# Minibinder design against an alphaproteobacterial acyl-CoA thioesterase

The target is an acyl-CoA thioesterase from Alphaproteobacteria.

Target sequence: MSEYYEQPLPIRTYDIDFAGIVSNIVFIRWLEDLRLGLLDEAYPLIRALAEDIAPILLSTRISYRRPVTIADPLVGRMRVAGLTRVRWRLAAEFSVNGAVHAEAEQEGLFMRLSTRRPIAIPEPIRRWHSG

Starting binder sequence: SNPYFVLPPGTYEFIPGDVVFKIDVRDKDMARVYIYFRGKLVKEKVVPVEELNRVIREETEELER

Computed backbone of the complex, before any changes:
């Protein structure tokens, strides 16, 4: 069973649209923050880069259910929702006081930098996913 | 602010309410946007990446009334 990586997500004044609501695009930055935090627990980016490996994002889907405002105590969480040999799929939720305001799914792969070719999902990611 | 809007190349599907935005980013500057309402493609446009948030908000408001 996959574990969630979770962190609070501070909201800044420049994240807010003129309507007082967090802009839709800001969530992409937060997804990157969550992904980096999850990686730091499983396969830190600095270690991956030293091993000639980089994570590559292919797609993002995000659904917005309720607005988020600057006063909201926003929490994001992300888990590895599935793996194939070469692809990993991530699921994320953005919650305020336990209620989900937005949810997302991302898909990516890992690439060997020197060859610019996809590789199999690194073993540290598989171990983190399977427990 | 500043804008930190570096939207990596890739595909994106933003779903505010009943409107679906399918967005294809090939480079850092421009995105191709396909807008669906109730399952039907209603608009297609190419916009600067820094305008995406405004486009998503305005088109959603327009289509939902």
């Amino acid at each position: 069973m996959s574990e969630y990586y979770e962190q609070p997500l501070p909201i800044r004044t420049y994240d807010i649209d003129f309507a007082g609501i967090v802009s839709n695009i800001v969530f992409i930055r937060w997804l990157e923050d969550l992904r980096l935090g999850l990686l730091d627990e499983a396969y830190p980016l600095i270690r991956a880069l030293a091993e000639d490996i980089a994570p590559i994002l292919l797609s993002t889907r995000i659904s917005y259910r309720r607005p988020v405002t600057i006063a909201d105590p926003l929490v994001g969480r992300m888990r590895v929702a599935g793996l194939t040999r070469v692809r990993w799929r991530l699921a994320a939720e953005f919650s305020v006081n336990g209620a989900v305001h937005a949810e997302a799914e991302q898909e990516g792969l890992f690439m060997r930098l020197s060859t610019r070719r996809p590789i199999a999902i690194p073993e540290p990611i598989r171990r983190w996913h399977s427990g | 602010s500043n804008p930190y809007f570096v939207l990596p190349p890739g595909t994106y599907e933003f779903i505010p309410g009943d409107v679906v935005f399918k967005i294809d980013v090939r480079d850092k500057d421009m995105a191709r946007v396909y807008i669906y309402f109730r399952g039907k493609l209603v608009k297609e446009k190419v916009v600067p990446v820094e305008e995406l948030n405004r486009v998503i908000r305005e088109e959603t408001e327009e289509l939902e009334r």

All structures and binding effects described here are inferred by computation, not observed in experiments.

## Trial 1: p.Asn53Leu

Checked in silico, p.Asn53Leu looks like a downgrade from the starting design. Asn53, on the binder's helix, hydrogen-bonds to target Asp17, Ser23 and the backbone of Asn24, and rests against target Ser23 and Ile25. Leucine keeps only the packing against Ser23, and binder Tyr4 also loses contact with target Arg29.

Leucine is close to asparagine in size, but its side chain cannot form hydrogen bonds, which probably makes it a poor match for this polar patch. The starting design remains the incumbent, meaning the best design so far and the basis of the next trial.

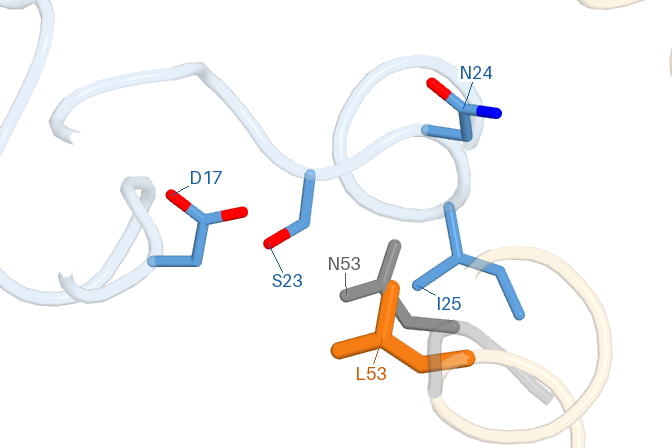
Close-up of p.Asn53Leu, with the old side chain in gray, the new one in orange, and target Asp17, Ser23, Asn24 and Ile25 in blue. Here and below, any dashes link polar atoms that lie close in one sampled model; the discussion ignores those that don't recur across predictions.

## Trial 2: p.Phe5Tyr

The p.Phe5Tyr substitution is predicted to make binding neither tighter nor looser than the incumbent's. Phe5, in the binder's N-terminal loop, only grazes target Ile25, and tyrosine, with its added hydroxyl, finds no lasting partner. Binder Tyr4 loses its contact with target Arg29, and binder Arg57 its salt bridge to target Asp17, so neither interaction seems essential. Phe5 stays.

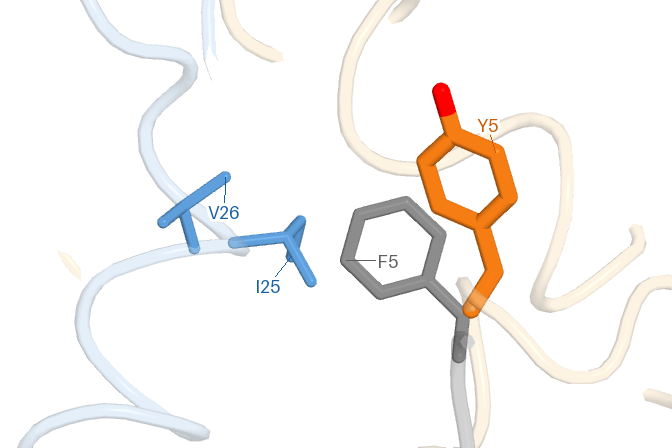
The p.Phe5Tyr site with target Ile25 and Val26.

## Trial 3: p.Tyr4Phe

Modelled with the target, the p.Tyr4Phe variant seems no different as a binder. Tyr4, in the same binder loop, lies against target Arg29, whereas phenylalanine holds no consistent contact. Meanwhile binder Phe5 gains packing against target Ile28, so the loop may be trading one modest contact for another. The incumbent is unchanged.

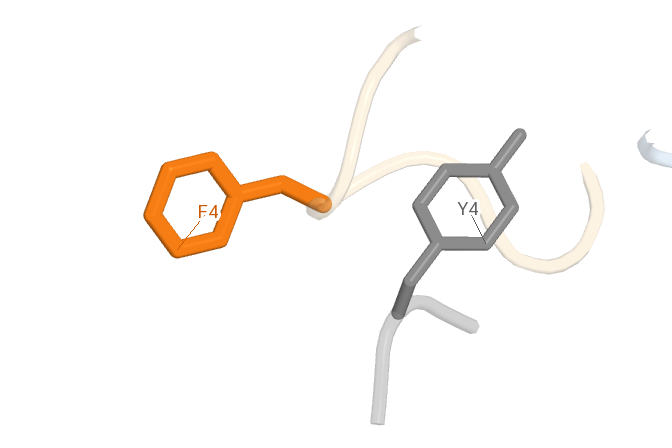
The p.Tyr4Phe site, with the old binder overlaid on the new pose and no target residue near enough to draw.

## Trial 4: p.Phe5Leu

For the p.Phe5Leu variant, predicted affinity holds steady. Leucine settles against target Ile25, which the binder's phenylalanine only brushed. Two aliphatic side chains are a reasonable match, but this contact brings no evident advantage, and the substitution is not kept.

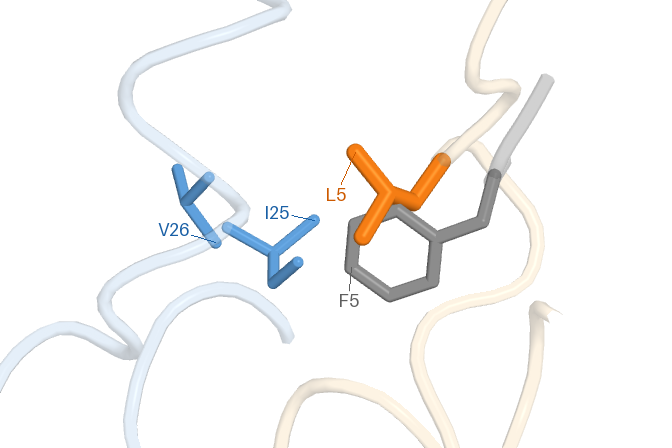
The p.Phe5Leu site with target Ile25 and Val26.

## Trial 5: p.Phe14Lys

The p.Phe14Lys variant is predicted to bind the target far worse. Phe14 sits on the binder's first strand, which pairs with a target strand through backbone hydrogen bonds. Its ring nestles among Ile25 and Ile28 of a target helix and Ile62 and Tyr64 of that target strand. With lysine, the binder cannot be placed reliably, so its new contacts are unknown.

A likely explanation is that the substitution removes a large nonpolar anchor and offers a hydrophobic site a charge that is costly to bury. Phe14 stays.

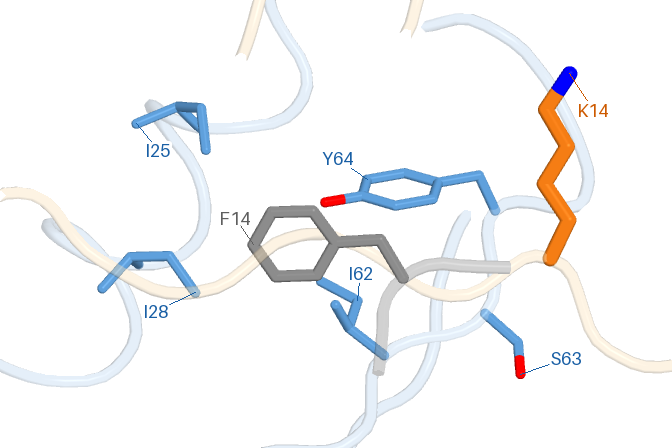
The p.Phe14Lys variant overlaid on the earlier design's pose, with target Ile25, Ile28, Ile62, Ser63 and Tyr64.

## Trial 6: p.Gly10Val

If the binder acquires p.Gly10Val, the complex is expected to be far less stable. Gly10, early in the binder's first strand, makes only glancing contact with target Leu58, and the valine variant has no dependable bound arrangement.

So slight a contact does not explain so large an effect. Glycine may allow a backbone shape or close approach that branched valine cannot, just beside the backbone hydrogen bonds from binder Thr11 to target Leu58 and Thr60. The incumbent keeps Gly10.

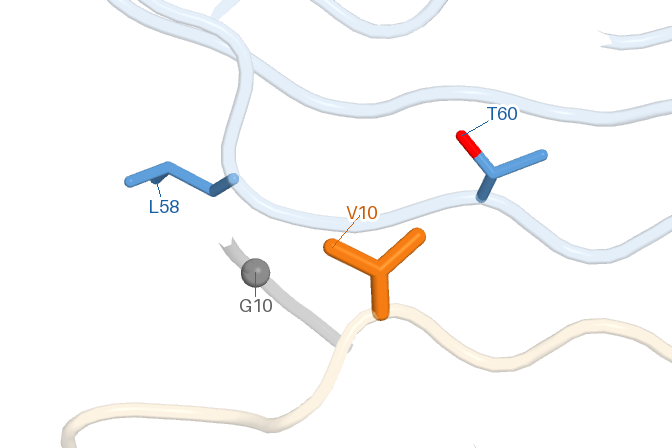
The p.Gly10Val variant overlaid on the earlier design's pose, with target Leu58 and Thr60.

## Trial 7: p.Pro16Ile

In silico, p.Pro16Ile looks like a large upgrade. At this end of the binder's first strand, both proline and isoleucine lie against target Tyr64. The contact changes are elsewhere: binder Phe14 gains target Asn24, binder Phe5 gains target Ile28 and Arg29, and binder Tyr4 lets go of that arginine.

Proline restricts the backbone and lacks an amide hydrogen, whereas isoleucine favors an extended strand and still offers the tyrosine ring a nonpolar surface. A more regular strand may therefore seat the whole binder better. This variant becomes the incumbent.

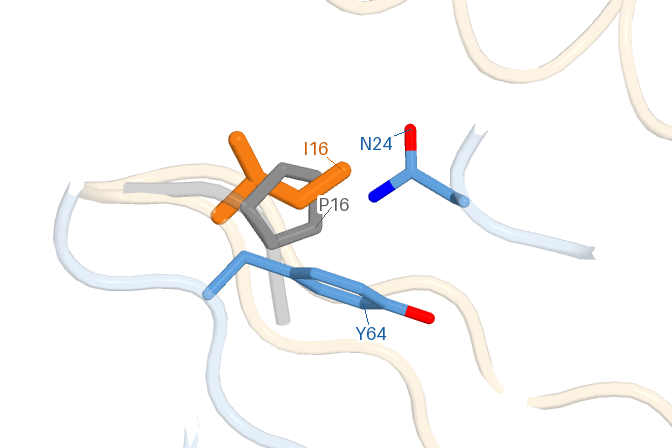
The p.Pro16Ile site with target Asn24 and Tyr64.

## Trial 8: p.Asn53Gln

The p.Asn53Gln substitution is predicted to give a tighter binder than the incumbent. In the incumbent, binder Asn53 hydrogen-bonds to target Ser23 and touches Ile25. Glutamine packs along target Ser23, Asn24 and Ile25, and hydrogen-bonds to the backbones of Asn24 and Ile25 as well as the Asn24 side chain.

Unlike the leucine tried earlier, glutamine preserves the amide, and its extra methylene plausibly brings that group within better reach of the target backbone. Gln53 is carried forward with Ile16.

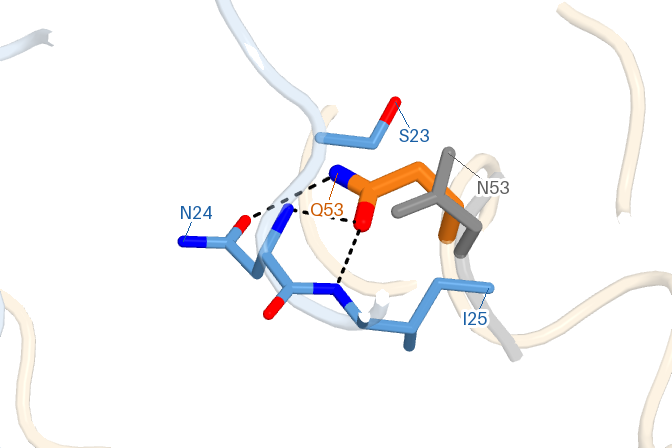
The p.Asn53Gln site with target Ser23, Asn24 and Ile25.

## Trial 9: p.Ile15Lys

The p.Ile15Lys variant, modelled in the complex, appears to be a weaker binder. Ile15, on the binder's pairing strand, makes backbone hydrogen bonds with target Ile62 and Tyr64 and leans on target Arg61 and Ser63. Lysine retains all of this except the Arg61 contact.

Lost packing may account for the decline, perhaps compounded by a positive charge near the arginine and by lysine's lower preference for strands. Ile15 stays.

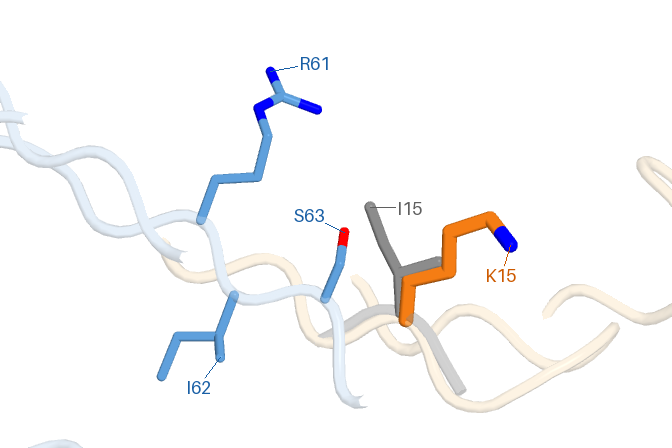
The p.Ile15Lys site with target Arg61, Ile62 and Ser63.

## Trial 10: p.Phe5Val

With p.Phe5Val, computed affinity improves. Binder Phe5 by now lies against target Ile25 and Arg29, while valine sits against target Ile25 and Val26. Nearer the N-terminus, binder Asn2 gains hydrogen bonds to target Asp15 and the backbone of Tyr14.

The compact side chain may fit this aliphatic surface in a way that lets the rest of the loop settle. Tyrosine and leucine brought no gain here, but they were tried on the starting design, so the comparison is indirect. Val5 joins Ile16 and Gln53 in the incumbent.

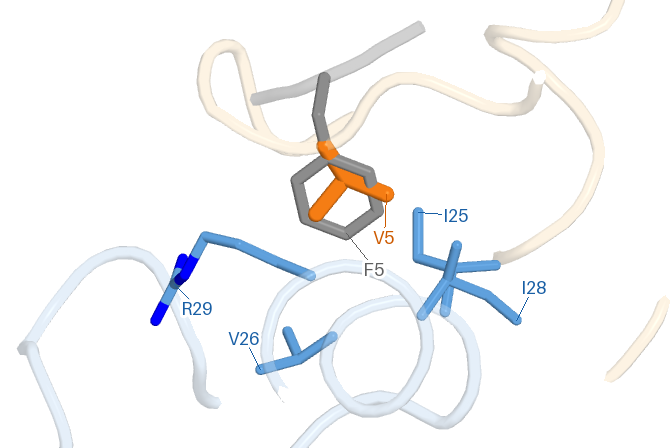
The p.Phe5Val site with target Ile25, Val26, Ile28 and Arg29.

## Trial 11: p.Glu61Ala

The p.Glu61Ala variant is predicted to bind about as well as the incumbent. Neither residue at this position, late in the binder's helix, keeps in contact with the target. Removing the charge in favor of helix-friendly alanine seems to matter little, and Glu61 is retained.

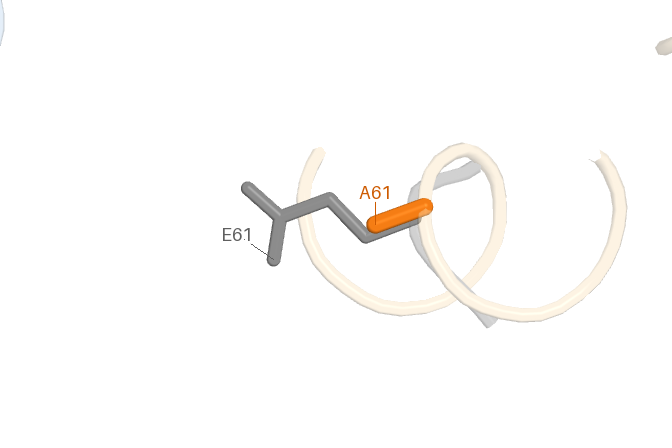
The p.Glu61Ala site, with no target residue close enough to show.

## Trial 12: p.Pro48Arg

With p.Pro48Arg in the binder, the complex is expected to be about as stable as before. Pro48 lies on the binder's fourth strand and has no regular target partner, and arginine finds none despite its reach. Unlike binder Pro16, this proline is off the pairing strand, which may be why replacing it gains nothing. The incumbent stands.

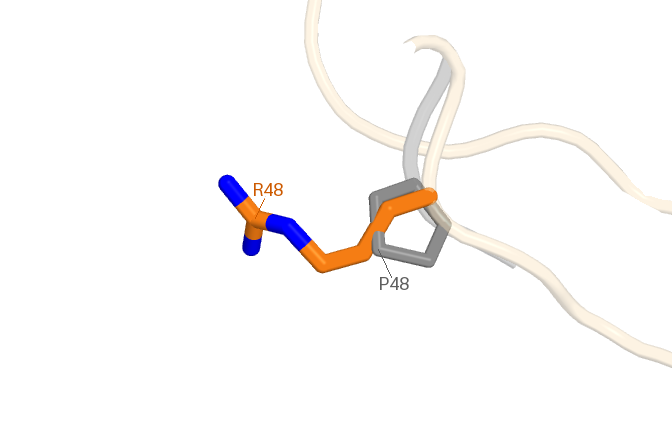
The p.Pro48Arg site, with no target residue in drawing range.

## Trial 13: p.Ile56Asn

Assessed computationally, p.Ile56Asn looks like a downgrade. Ile56 sits about one helical turn from Gln53 in the binder and rests against target Asn24. Asparagine does not maintain that contact, and binder Gln53 also loses its hydrogen bond to the Asn24 side chain.

Isoleucine may help hold target Asn24 in position for that bond, and asparagine is also less suited to a helix. A polar target residue does not always call for a polar neighbor. Ile56 stays.

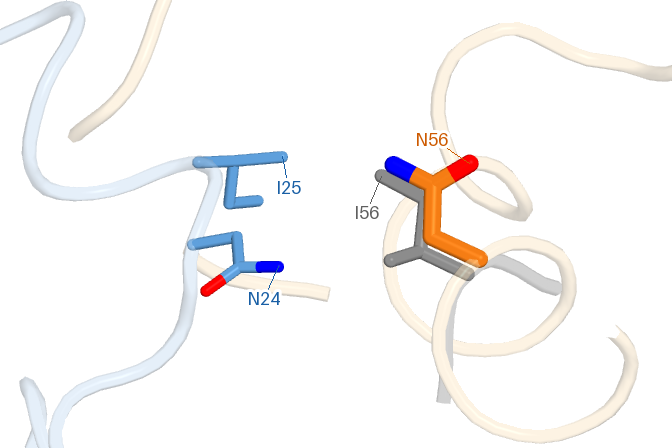
The p.Ile56Asn site with target Asn24 and Ile25.

## Trial 14: p.Tyr34Arg

Relative to the incumbent, p.Tyr34Arg leaves predicted binding neither tighter nor looser. The position is on the binder's third strand, where neither tyrosine nor arginine engages the target consistently. That probably explains why a charge can replace the aromatic ring with little effect. The substitution is not adopted.

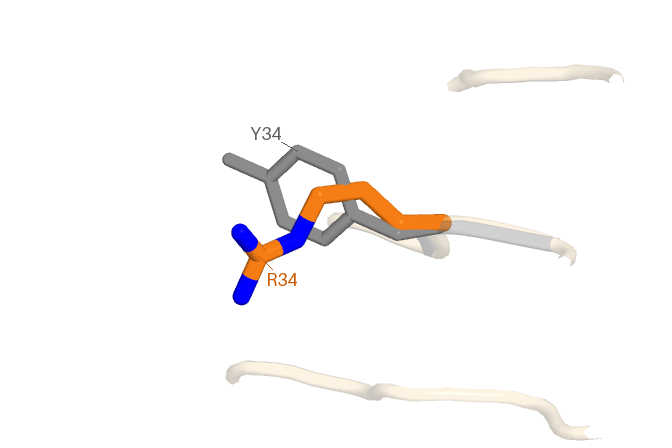
The p.Tyr34Arg site, with no target residue near enough to draw.

## Trial 15: p.Arg65Lys

In the modelled complex, the p.Arg65Lys variant seems no different as a binder. The exchange preserves the positive charge of the binder's last residue, and neither side chain has a lasting contact with the target. Arg65 is retained.

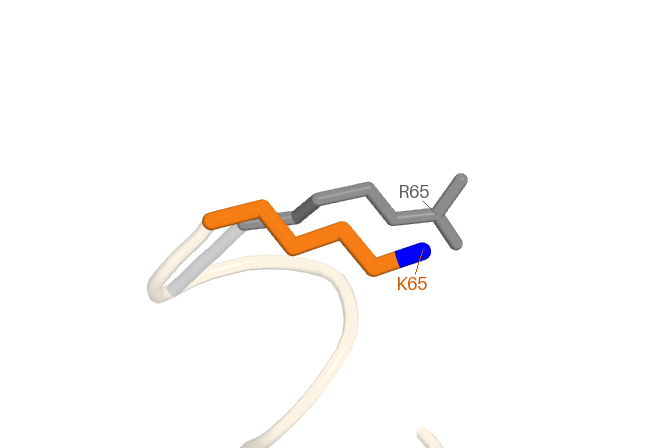
The p.Arg65Lys site, with no target residue close enough to show.

## Trial 16: p.Lys45Met

For p.Lys45Met, computed affinity is essentially unchanged. Methionine puts an uncharged side chain of similar length on the binder's fourth strand. Like lysine, it forms no persistent target contact, so its hydrophobic surface presumably goes unused at the interface. Lys45 stays.

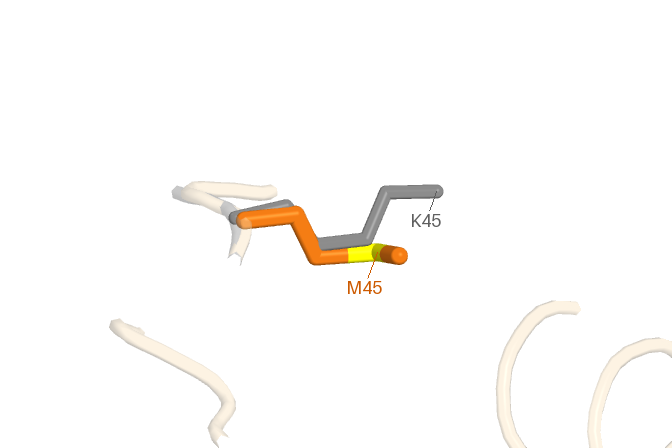
The p.Lys45Met site, with no target residue in drawing range.

## Trial 17: p.Tyr4Met

The p.Tyr4Met variant is expected to bind about as well as the incumbent. Binder Tyr4 now rests against target Tyr14, and methionine gives up that aromatic contact without making another. Together with p.Tyr4Phe, this suggests that the side chain at binder position 4 contributes little even when it touches the target. The incumbent is unchanged.

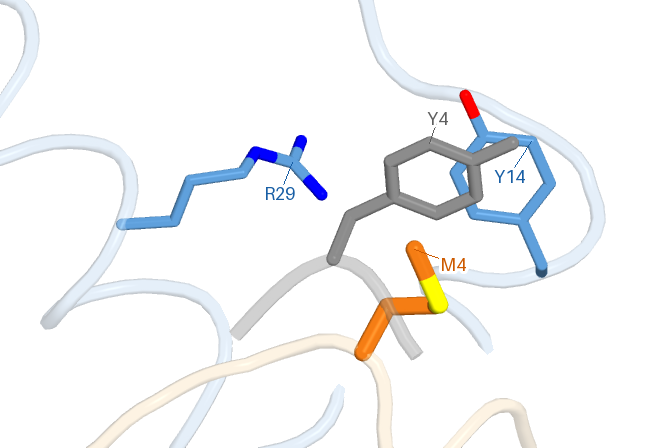
The p.Tyr4Met site with target Tyr14 and Arg29.

## Trial 18: p.Ile16His

If the binder takes on p.Ile16His, the complex is predicted to be less stable. Histidine keeps isoleucine's packing against target Tyr64 and adds a hydrogen bond to target Asn24, but binder Gln53 loses its own bond to the Asn24 side chain.

The two binder residues may be competing for one partner, so the new bond would be only an exchange. Histidine is also more polar than isoleucine and less inclined to form a strand. Ile16 stays.

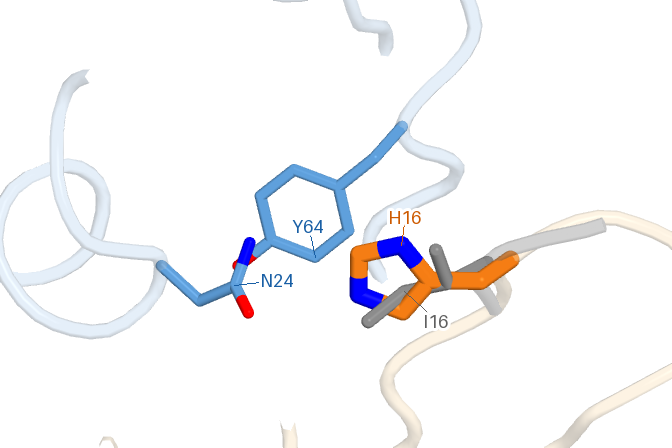
The p.Ile16His site with target Asn24 and Tyr64.

## Final design

The best design overall is the incumbent from trial 10, p.Phe5Val/p.Pro16Ile/p.Asn53Gln. It is predicted to bind far better than the starting design, and its interface is modelled with confidence.

Final binder sequence: SNPYVVLPPGTYEFIIGDVVFKIDVRDKDMARVYIYFRGKLVKEKVVPVEELQRVIREETEELER

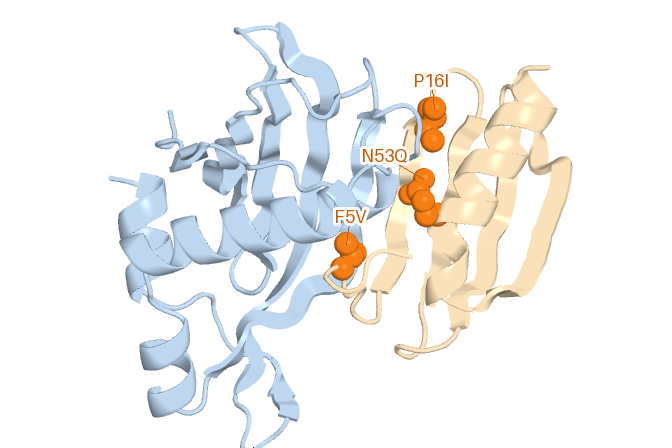
The whole final complex, with the target in pale blue, the binder in pale orange, and side chains that differ from the start as orange spheres.

## What this target wants from a binder

The predictions favor a binder strand whose residues 11, 13 and 15 pair with the target backbone at Leu58, Thr60, Ile62 and Tyr64. Along it, they favor a large nonpolar anchor such as Phe14, facing target Ile28, Ile62 and Tyr64, followed by strand-forming hydrophobic residues: Ile15 against target Arg61 and Ser63, and Ile16 against target Tyr64. Binder Tyr12 also covers target Ile28 and Thr60, though no trial tests it.

On the binder's helix, the preferred combination is a long amide, Gln53, that reaches the backbone of target Asn24 and Ile25, with nonpolar Ile56 beside it. In the binder's N-terminal loop, compact Val5 suits target Ile25 and Val26 and comes with hydrogen bonds from binder Asn2 to target Tyr14 and Asp15.

The predictions argue most strongly against lysine at binder position 14 and valine in place of Gly10. They also disfavor lysine at 15, proline or histidine at 16, leucine at 53 and asparagine at 56. The substitutions tried at binder position 4, and away from the interface at 34, 45, 48, 61 and 65, leave predicted binding about the same.